# Fitting a minibinder to an acid protease

The target is an acid protease, and the starting design is a minibinder of 74 residues.

Target sequence: MLSLKKFLKKKKYIRVPLVFTATNHFEVVAKINGISGRFILDTGASNTCIGMDKIEFFKLISKESEVKAAGAGATNMETLISTKNFIKIGKWSKPKQKIVLFDLNHVNEALTTHNALPVDGIIGADILKKSKAIIDYKNSFVYLKQKGSK

Starting design: QRNADQYFAFLIKGELEEVSRDERRGRVTYRAEFLAIDMDTGERRTVDAVFTPPDDVNKYEYGRQYVRRILAAQ

The predicted pose of the binder on its target:
């Protein structure tokens, strides 16, 4: 009988461990431009983001502004993005990754108030879809498929 | 129009309370208290949510995404 691990290994999936935190989130270690960080794995986030205070830390490449279309907001806040970044999660990697820059201070404050550690960013659906990710919630793993692997 | 990306939510106290069960369908309805953060403004909101996750999804993940969606729809 084939286990999930064995089955997905035959399909050339890369298995990456997750950490389940006190706030009932999964975290994963990833490298951006060679620099390690801790990221929330969030299936409900459309874009992968990094804290705005981490631009120099992760050696982010090229910055652009993207204006959010705020439906009812009192202000139209610009969202900064960085392109041409290299991201690595375990042995899975992707060049030319778009990263949204976001103020994560409020999120990190809430996490620390509830006995969790601050995070450097959030890995979202953009990466999860591109990698055809399969999340094993029971065993705390994510499986990622490398694009173009043969 | 709002989208769920505007909110970040997590479970306060780490537990879901079972409040009903549909034995025929094998579905469980939970109640839990979440803290939601508006990521644009930093405003924090406590949400007492009641939800019934599908069998094939993680109930904690479903609850967080449910809370984000209902806040975005307001």
């Amino acid at each position: 009988m084939l286990s999930l691990k064995k089955f997905l290994k035959k399909k050339k999936y890369i298995r990456v461990p997750l950490v389940f935190t006190a706030t009932n989130h999964f975290e994963v270690v990833a490298k951006i431009n060679g620099i390690s960080g801790r990221f929330i794995l969030d299936t409900g986030a459309s874009n992968t983001c990094i804290g705005m205070d981490k631009i120099e830390f992760f050696k982010l490449i090229s910055k652009e502004s993207e204006v959010k279309a705020a439906g009812a907001g009192a202000t139209n806040m610009e969202t900064l993005i960085s392109t041409k970044n290299f991201i690595k999660i375990g042995k899975w990697s992707k060049p030319k990754q778009k990263i949204v820059l976001f103020d994560l201070n409020h999120v990190n404050e809430a996490l620390t108030t509830h006995n969790a550690l601050p995070v450097d960013g959030i890995i979202g659906a953009d990466i999860l879809k591109k990698s055809k990710a399969i999340i094993d919630y029971k065993n705390s793993f994510v499986y990622l498929k490398q694009k173009g692997s043969k | 129009q709002r989208n769920a990306d505007q909110y970040f939510a997590f479970l306060i106290k780490g537990e879901l309370e079972e409040v009903s069960r549909d034995e025929r369908r094998g579905r469980v309805t939970y109640r839990a208290e979440f803290l939601a953060i508006d990521m644009d403004t930093g405003e924090r909101r406590t949400v007492d949510a009641v939800f019934t996750p599908p069998d094939d999804v993680n109930k904690y993940e479903y609850g967080r995404q449910y809370v984000r969606r209902i806040l975005a729809a307001q």

The binder's first strand lays F8 and F10 against a largely nonpolar patch that includes the target's H25, V107, A110 and H114, with binder residues I37 and M39 packing nearby. The binder's helix runs past the target's N24 and D42, presenting E61, R64, Q65 and R68.

Every structure and every change in binding here is computed, not measured. Each variant is compared with the parent sequence, meaning the best design up to that point.

## The helix and its surroundings

How does predicted affinity change with R64->E?

Prediction: It falls sharply. In the parent, this helix arginine hydrogen-bonds to the backbone of the target's N24 and packs against H25. Glutamate is shorter, oppositely charged and unable to donate that bond, which may explain the loss. The variant cannot be placed reliably, so its contacts are unknown.

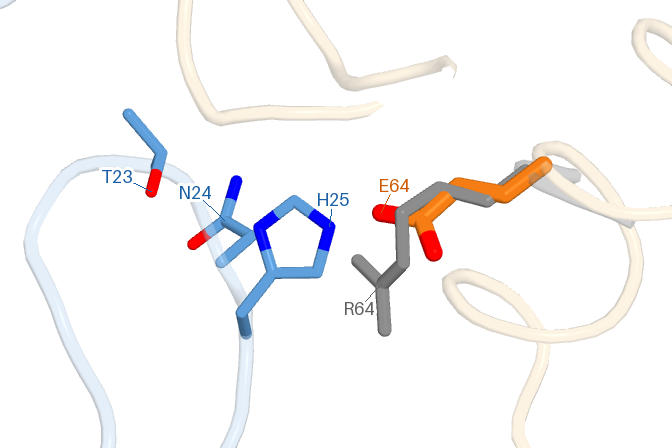
R64->E overlaid on the parent's pose near target T23, N24 and H25, with the old side chain gray, the new one orange and target residues blue. In every panel, a dashed line is a polar contact in that particular model; the text counts only contacts that most of the models share.

Could Q65->D cost the binder some of its grip?

Prediction: No, the modelled grip tightens greatly, and this becomes the parent sequence. The helix gives up a hydrogen bond to the target's D42 and puts a like charge beside it, normally a poor trade. Meanwhile, binder E61 gains packing on target T43 and a hydrogen bond to Y137. The helix may sit better, but the contacts at position 65 do not explain the gain.

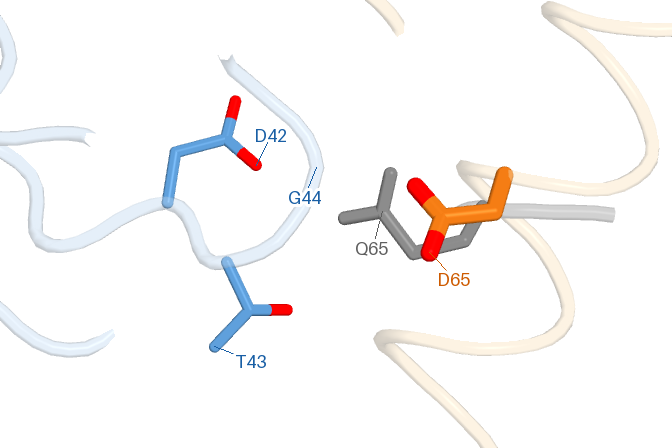
Q65->D beside the target's D42, T43 and G44.

Does the E15->S variant show enhanced affinity over its parent?

Prediction: No, predicted affinity is much diminished. This loop glutamate has no lasting target contact, and serine only grazes the target's N24. Elsewhere, binder I37 loses its packing on target A110, and binder D65 is no longer close to D42. An indirect shift in the fit is possible, though the cause is unclear.

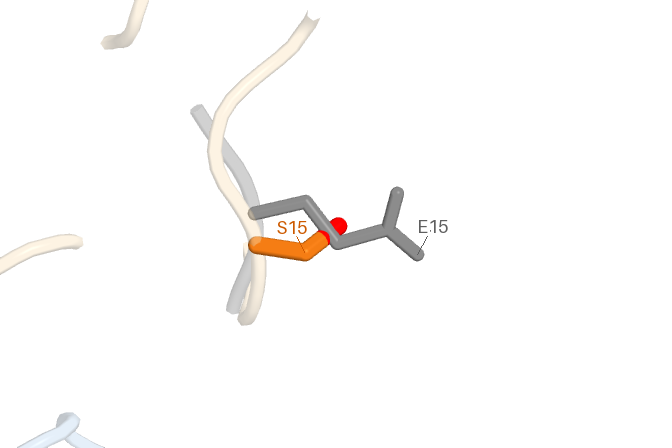
E15->S, with no target residue close enough to draw.

What happens to binding with R44->L/E61->D?

Prediction: It is expected to weaken. On the binder's fourth strand, R44 packs against target A110, a contact leucine fails to keep. In the helix, aspartate retains E61's hydrogen bond and packing with target Y137 but loses both with T43. Both replacements have less reach, and either could be responsible.

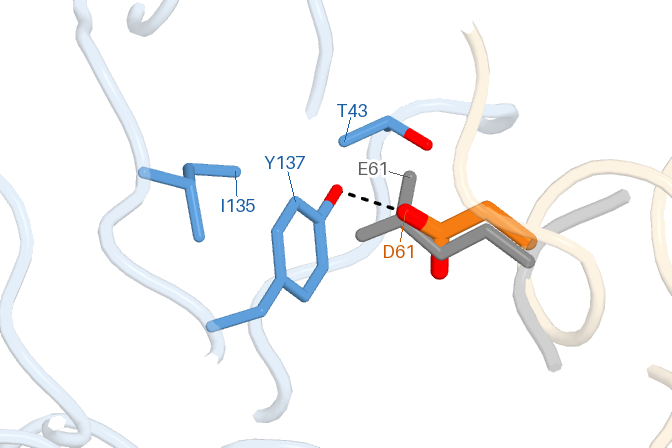
E61->D near the target's T43, I135 and Y137.

Which way does D40->L/E61->Q shift affinity?

Prediction: Upward; affinity likely rises, and both mutations carry forward. The binder's loop residue 40 gives up a salt bridge with target K68, keeps its packing on M77 and adds F102, nonpolar partners that suit leucine. Glutamine at 61 leaves target T43 and Y137 to hydrogen-bond with D42, removing a negative charge near that acid.

These changes may outweigh the packing lost by binder I37, R44 and R68, though neither mutation can be credited alone.

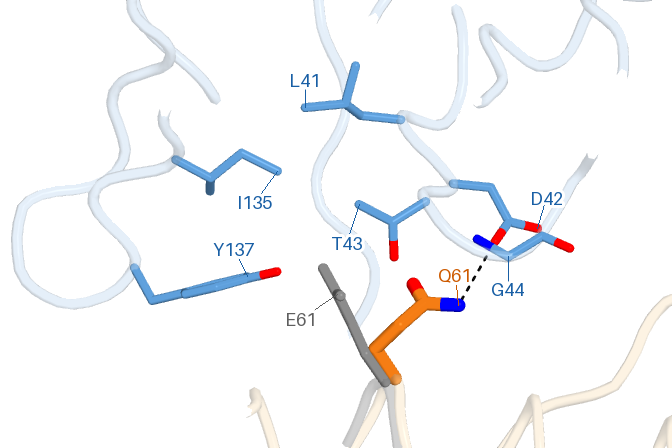
E61->Q near the target's D42, T43 and Y137.

## The first strand and the N-terminus

What does F10->M/R64->L do to predicted affinity?

Prediction: It falls. On the first strand, methionine keeps F10's contacts with target T23, A110 and H114 but exchanges H25 for L111. In the helix, leucine loses R64's bond to the target's N24 backbone and only brushes H25. Small gains elsewhere, including a backbone bond from binder A9 to H25, apparently do not compensate. As with glutamate, position 64 has lost its side-chain donor, though either mutation could be responsible here.

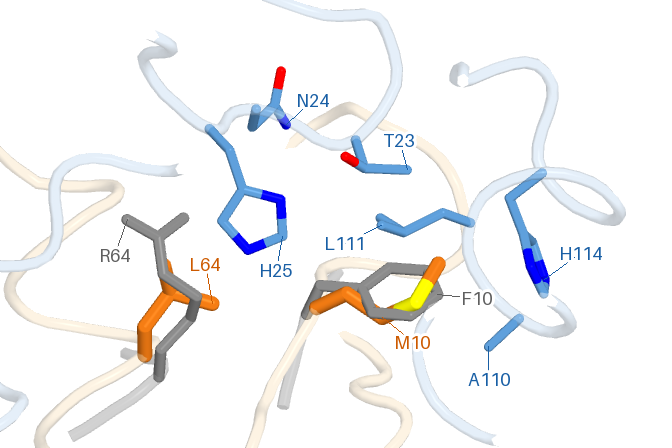
F10->M/R64->L around the target's T23, N24, H25, A110, L111 and H114.

Might L11->A loosen the binder's hold?

Prediction: No, the computed hold tightens, and this variant becomes the parent. Leucine on the first strand only skims the target's N24, and alanine makes no persistent contact. Trimming the side chain may help the strand settle, but no new interaction accounts for the improvement.

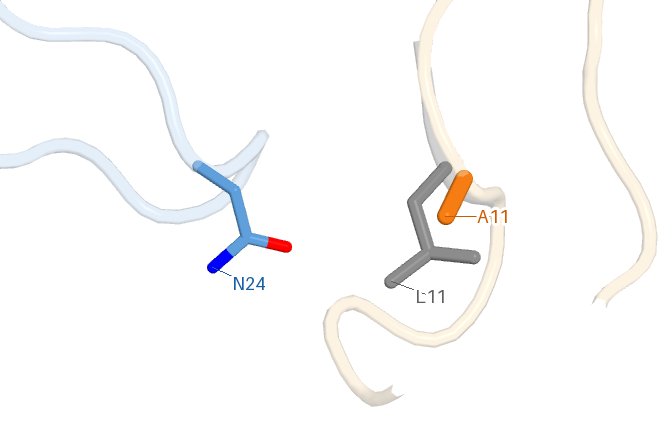
L11->A near the target's N24.

Is affinity enhanced in the Q1->R variant?

Prediction: No, it is expected to be comparable, so the parent stays. The binder's first residue lightly touches target A70 and A74, and arginine finds no stable partner. Such glancing contacts probably contribute little.

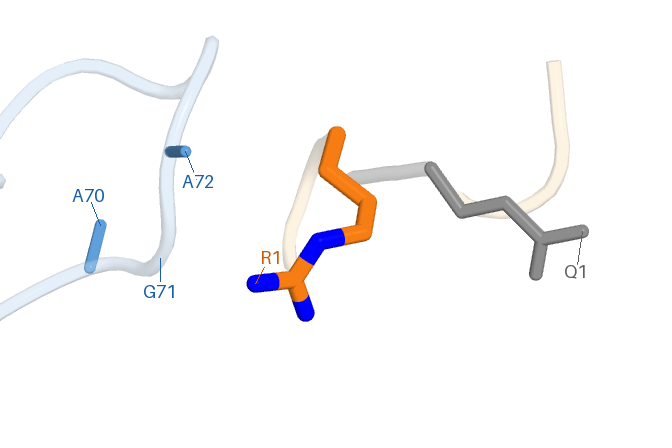
Q1->R near the target's A70, G71 and A72.

What happens if we go with F10->L/D65->H?

Prediction: Modelled binding gets much weaker. The strand loses the ring that packs on target T23, H25, A110 and H114, while the helix swaps its aspartate near D42 for a bulkier histidine. No trustworthy pose emerges, and this pair alone cannot tell us which change matters more.

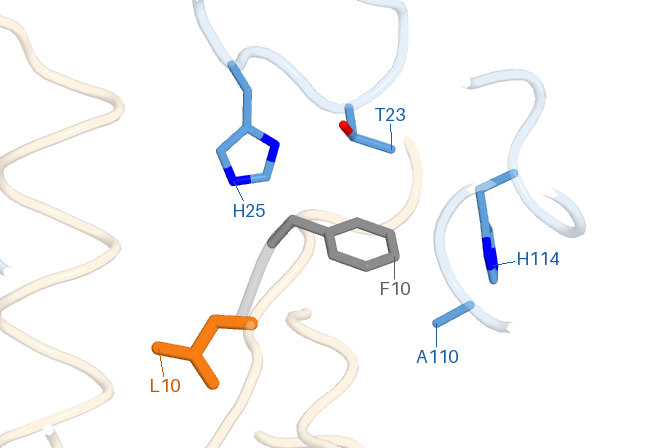
F10->L overlaid on the parent's pose beside the target's T23, H25, A110 and H114.

## Across the sheet and its edges

In which direction does V28->A move affinity?

Prediction: Neither; affinity is likely unchanged, and valine stays. This position on the binder's third strand has no regular target contact with either side chain, so the interface seems indifferent to the trim.

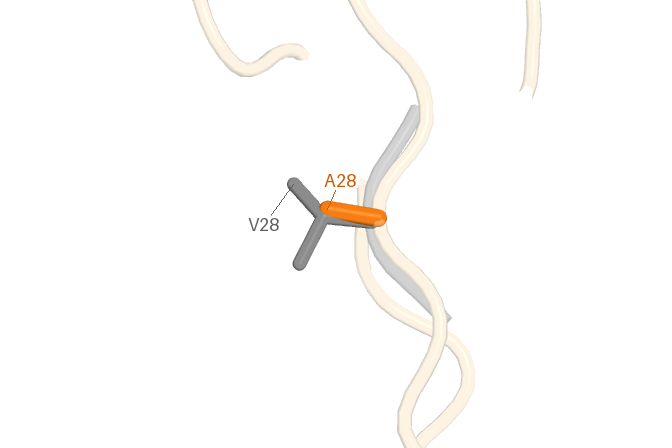
V28->A, with no target residue near enough to show.

How does predicted affinity respond to F10->R/I37->M?

Prediction: It drops steeply. Arginine packs on target A110 and hydrogen-bonds to its backbone, but loses the ring's contacts with T23, H25 and H114. On the third strand, methionine keeps target H106 and V107 but loses A110, which I37 touches again in the current parent. Binder L40 also slips off target M77. A single new bond seems poor compensation for so much packing, although the two mutations cannot be separated.

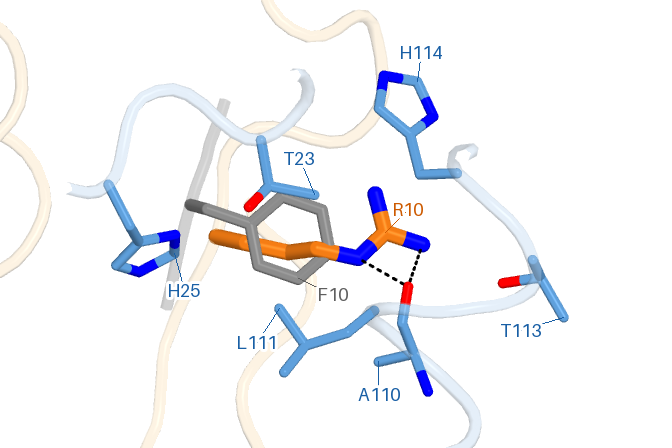
F10->R near the target's T23, H25, A110 and H114.

Could F8->Q/D65->S weaken the grip?

Prediction: Yes, the predicted grip loosens. The binder's F8 nestles among target H25, I40, V107, L111 and I122. Glutamine keeps V107 and I122 and hydrogen-bonds to D42, while binder F10 shifts from A110 and H114 toward the vacated pocket. Serine at 65 merely grazes target G44, and binder Q61 loses its bond to D42. A polar side chain plausibly suits this greasy pocket poorly, but losing D65 may also contribute.

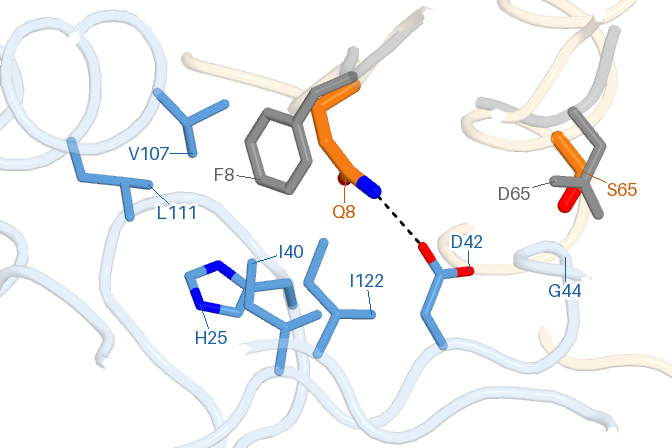
F8->Q/D65->S among the target's H25, I40, D42, G44, V107, L111 and I122.

Does D55->T bind more tightly than the parent?

Prediction: No, computed affinity is comparable, and the mutation is not kept. Neither side chain in this binder loop engages the target consistently, so removing the charge appears to matter little.

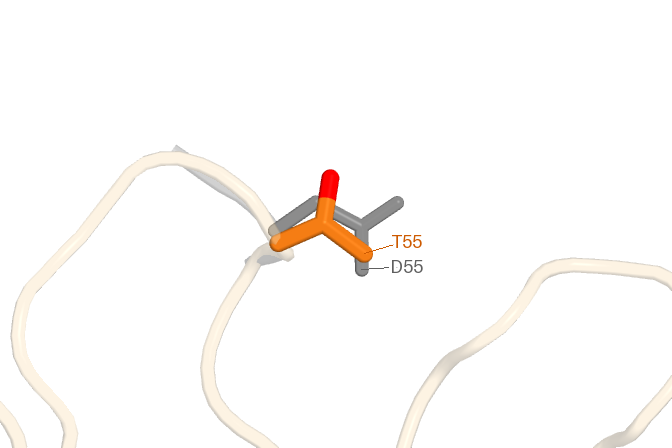
D55->T, with no target residue within drawing range.

What becomes of binding with F10->L alone?

Prediction: It is expected to get far weaker, and again the pose is too uncertain to read. This mutation is therefore enough for a large loss without D65->H. Leucine is still hydrophobic, so the target's surface from T23 and H25 to A110 and H114 probably favors a broad, flat ring. That also fits the losses in the methionine and arginine variants.

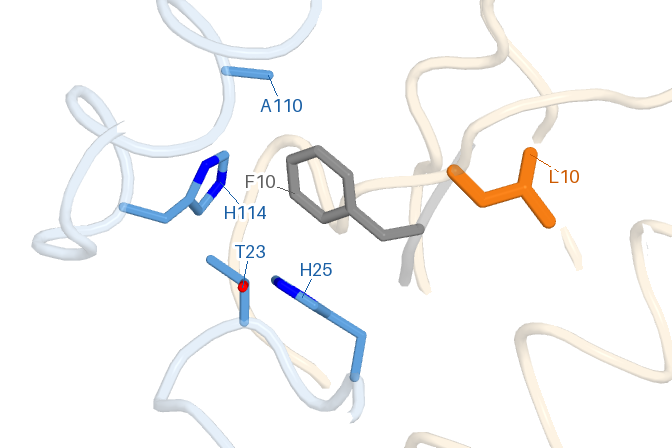
F10->L beside the target's T23, H25, A110 and H114.

Which way does R2->D/Q6->N push affinity?

Prediction: Neither way; it likely stays level, and the parent is retained. Both positions lie in the binder's opening loop. Position 2 has no settled contact with either charge, and shortening Q6 removes only a faint touch on target M77.

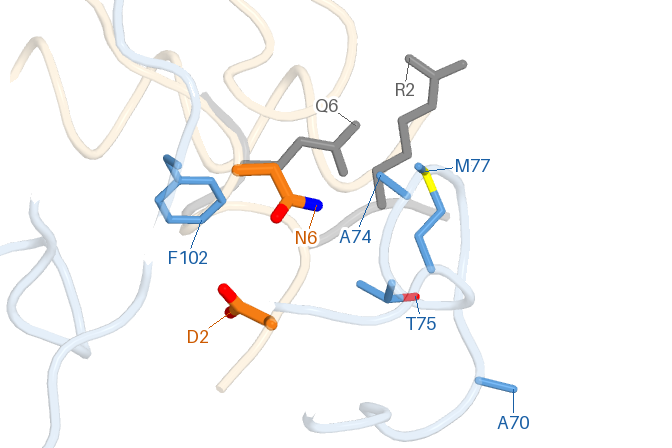
R2->D/Q6->N near the target's A70, A74, T75, M77 and F102.

What change in predicted affinity follows I37->Y?

Prediction: It falls. Isoleucine on the third strand packs against H106, V107 and A110 of the target's helix, while tyrosine loses V107. The methionine tried earlier also covers only part of this patch, suggesting that a compact, branched side chain fits it better.

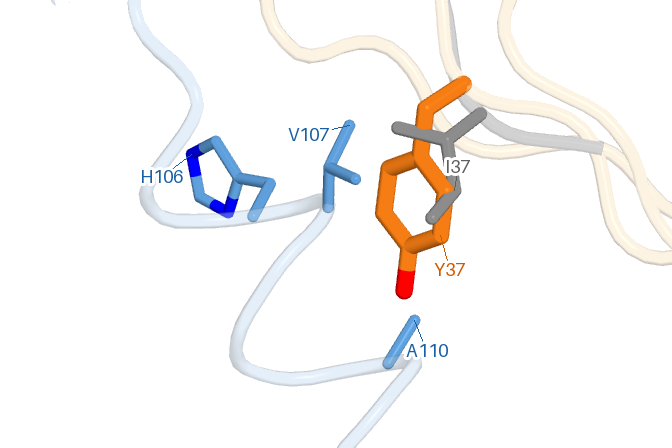
I37->Y against the target's H106, V107 and A110.

## The loops around the rim

Could N3->D/G14->R cost the binder any grip?

Prediction: Yes, the modelled grip loosens greatly. Position 3 has no sustained contact before or after. The loop glycine, however, makes a backbone hydrogen bond to target N24, which arginine only brushes. Binder K13 takes over that bonding, F8 loses target L111, and F10 trades H114 for L111. Glycine may allow a backbone shape that arginine resists, though N3->D is not ruled out.

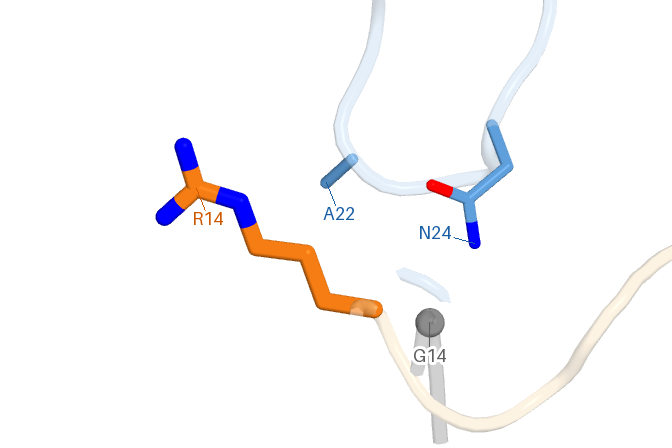
G14->R near the target's A22 and N24.

Does N58->D enhance affinity?

Prediction: No, predicted affinity is comparable, and asparagine stays. Both side chains pack on the target's Y137 from this binder loop. They are nearly the same shape, which may matter more here than charge.

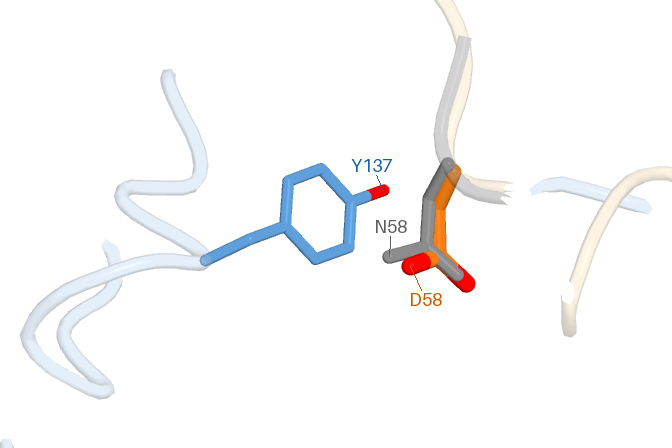
N58->D beside the target's Y137.

What happens to binding with R2->L?

Prediction: Very little; computed binding is roughly unchanged, and the mutation is not kept. Arginine in the opening loop has no steady partner, whereas leucine packs on the target's K68. This extra contact at the rim seems to add little.

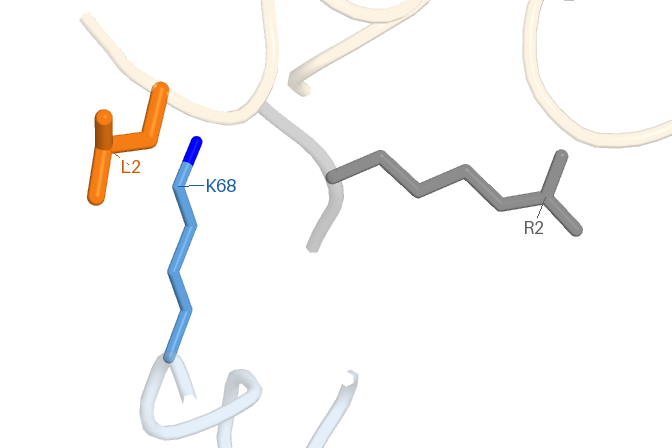
R2->L near the target's K68, with the old binder overlaid on the new pose.

## What this target wants

The best design carries L11->A/D40->L/E61->Q/Q65->D. It has a confidently modelled interface and is predicted to bind far better than the start.

Final design: QRNADQYFAFAIKGELEEVSRDERRGRVTYRAEFLAIDMLTGERRTVDAVFTPPDDVNKYQYGRDYVRRILAAQ

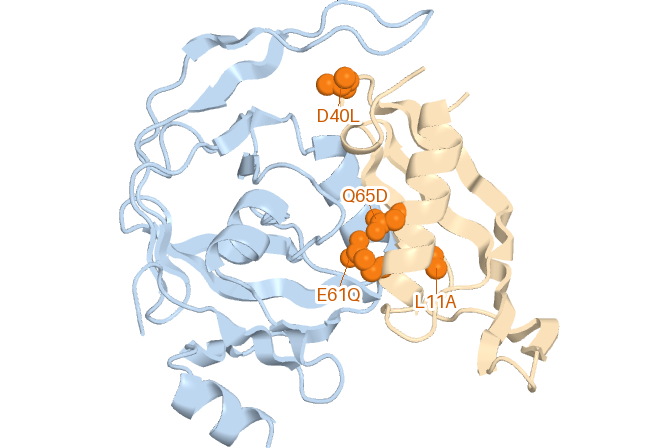
The final complex, with the target pale blue, the binder pale orange and side chains that differ from the start as orange spheres.

The predictions favor a nonpolar core on the binder's sheet: aromatic F10 spanning the target's T23, H25, A110 and H114, and branched I37 against its helix. They also support F8 in the pocket around target I40 and L111, and binder L40 on M77 and F102, though both were changed only alongside other mutations.

On the polar side, they favor keeping R64 and probably G14, which both bond to target N24. Around target D42, the preferred arrangement has neutral Q61 as a hydrogen-bond partner, the untested R68 as a salt-bridge partner and, unexpectedly, aspartate at 65. A small residue suits binder position 11, and E15 is worth keeping despite its lack of contacts.

The changes tried at binder positions 1, 2, 6, 28, 55 and 58 make little predicted difference. The predictions argue against removing the ring at 10, putting a bulky ring at 37 or placing an acid at 64.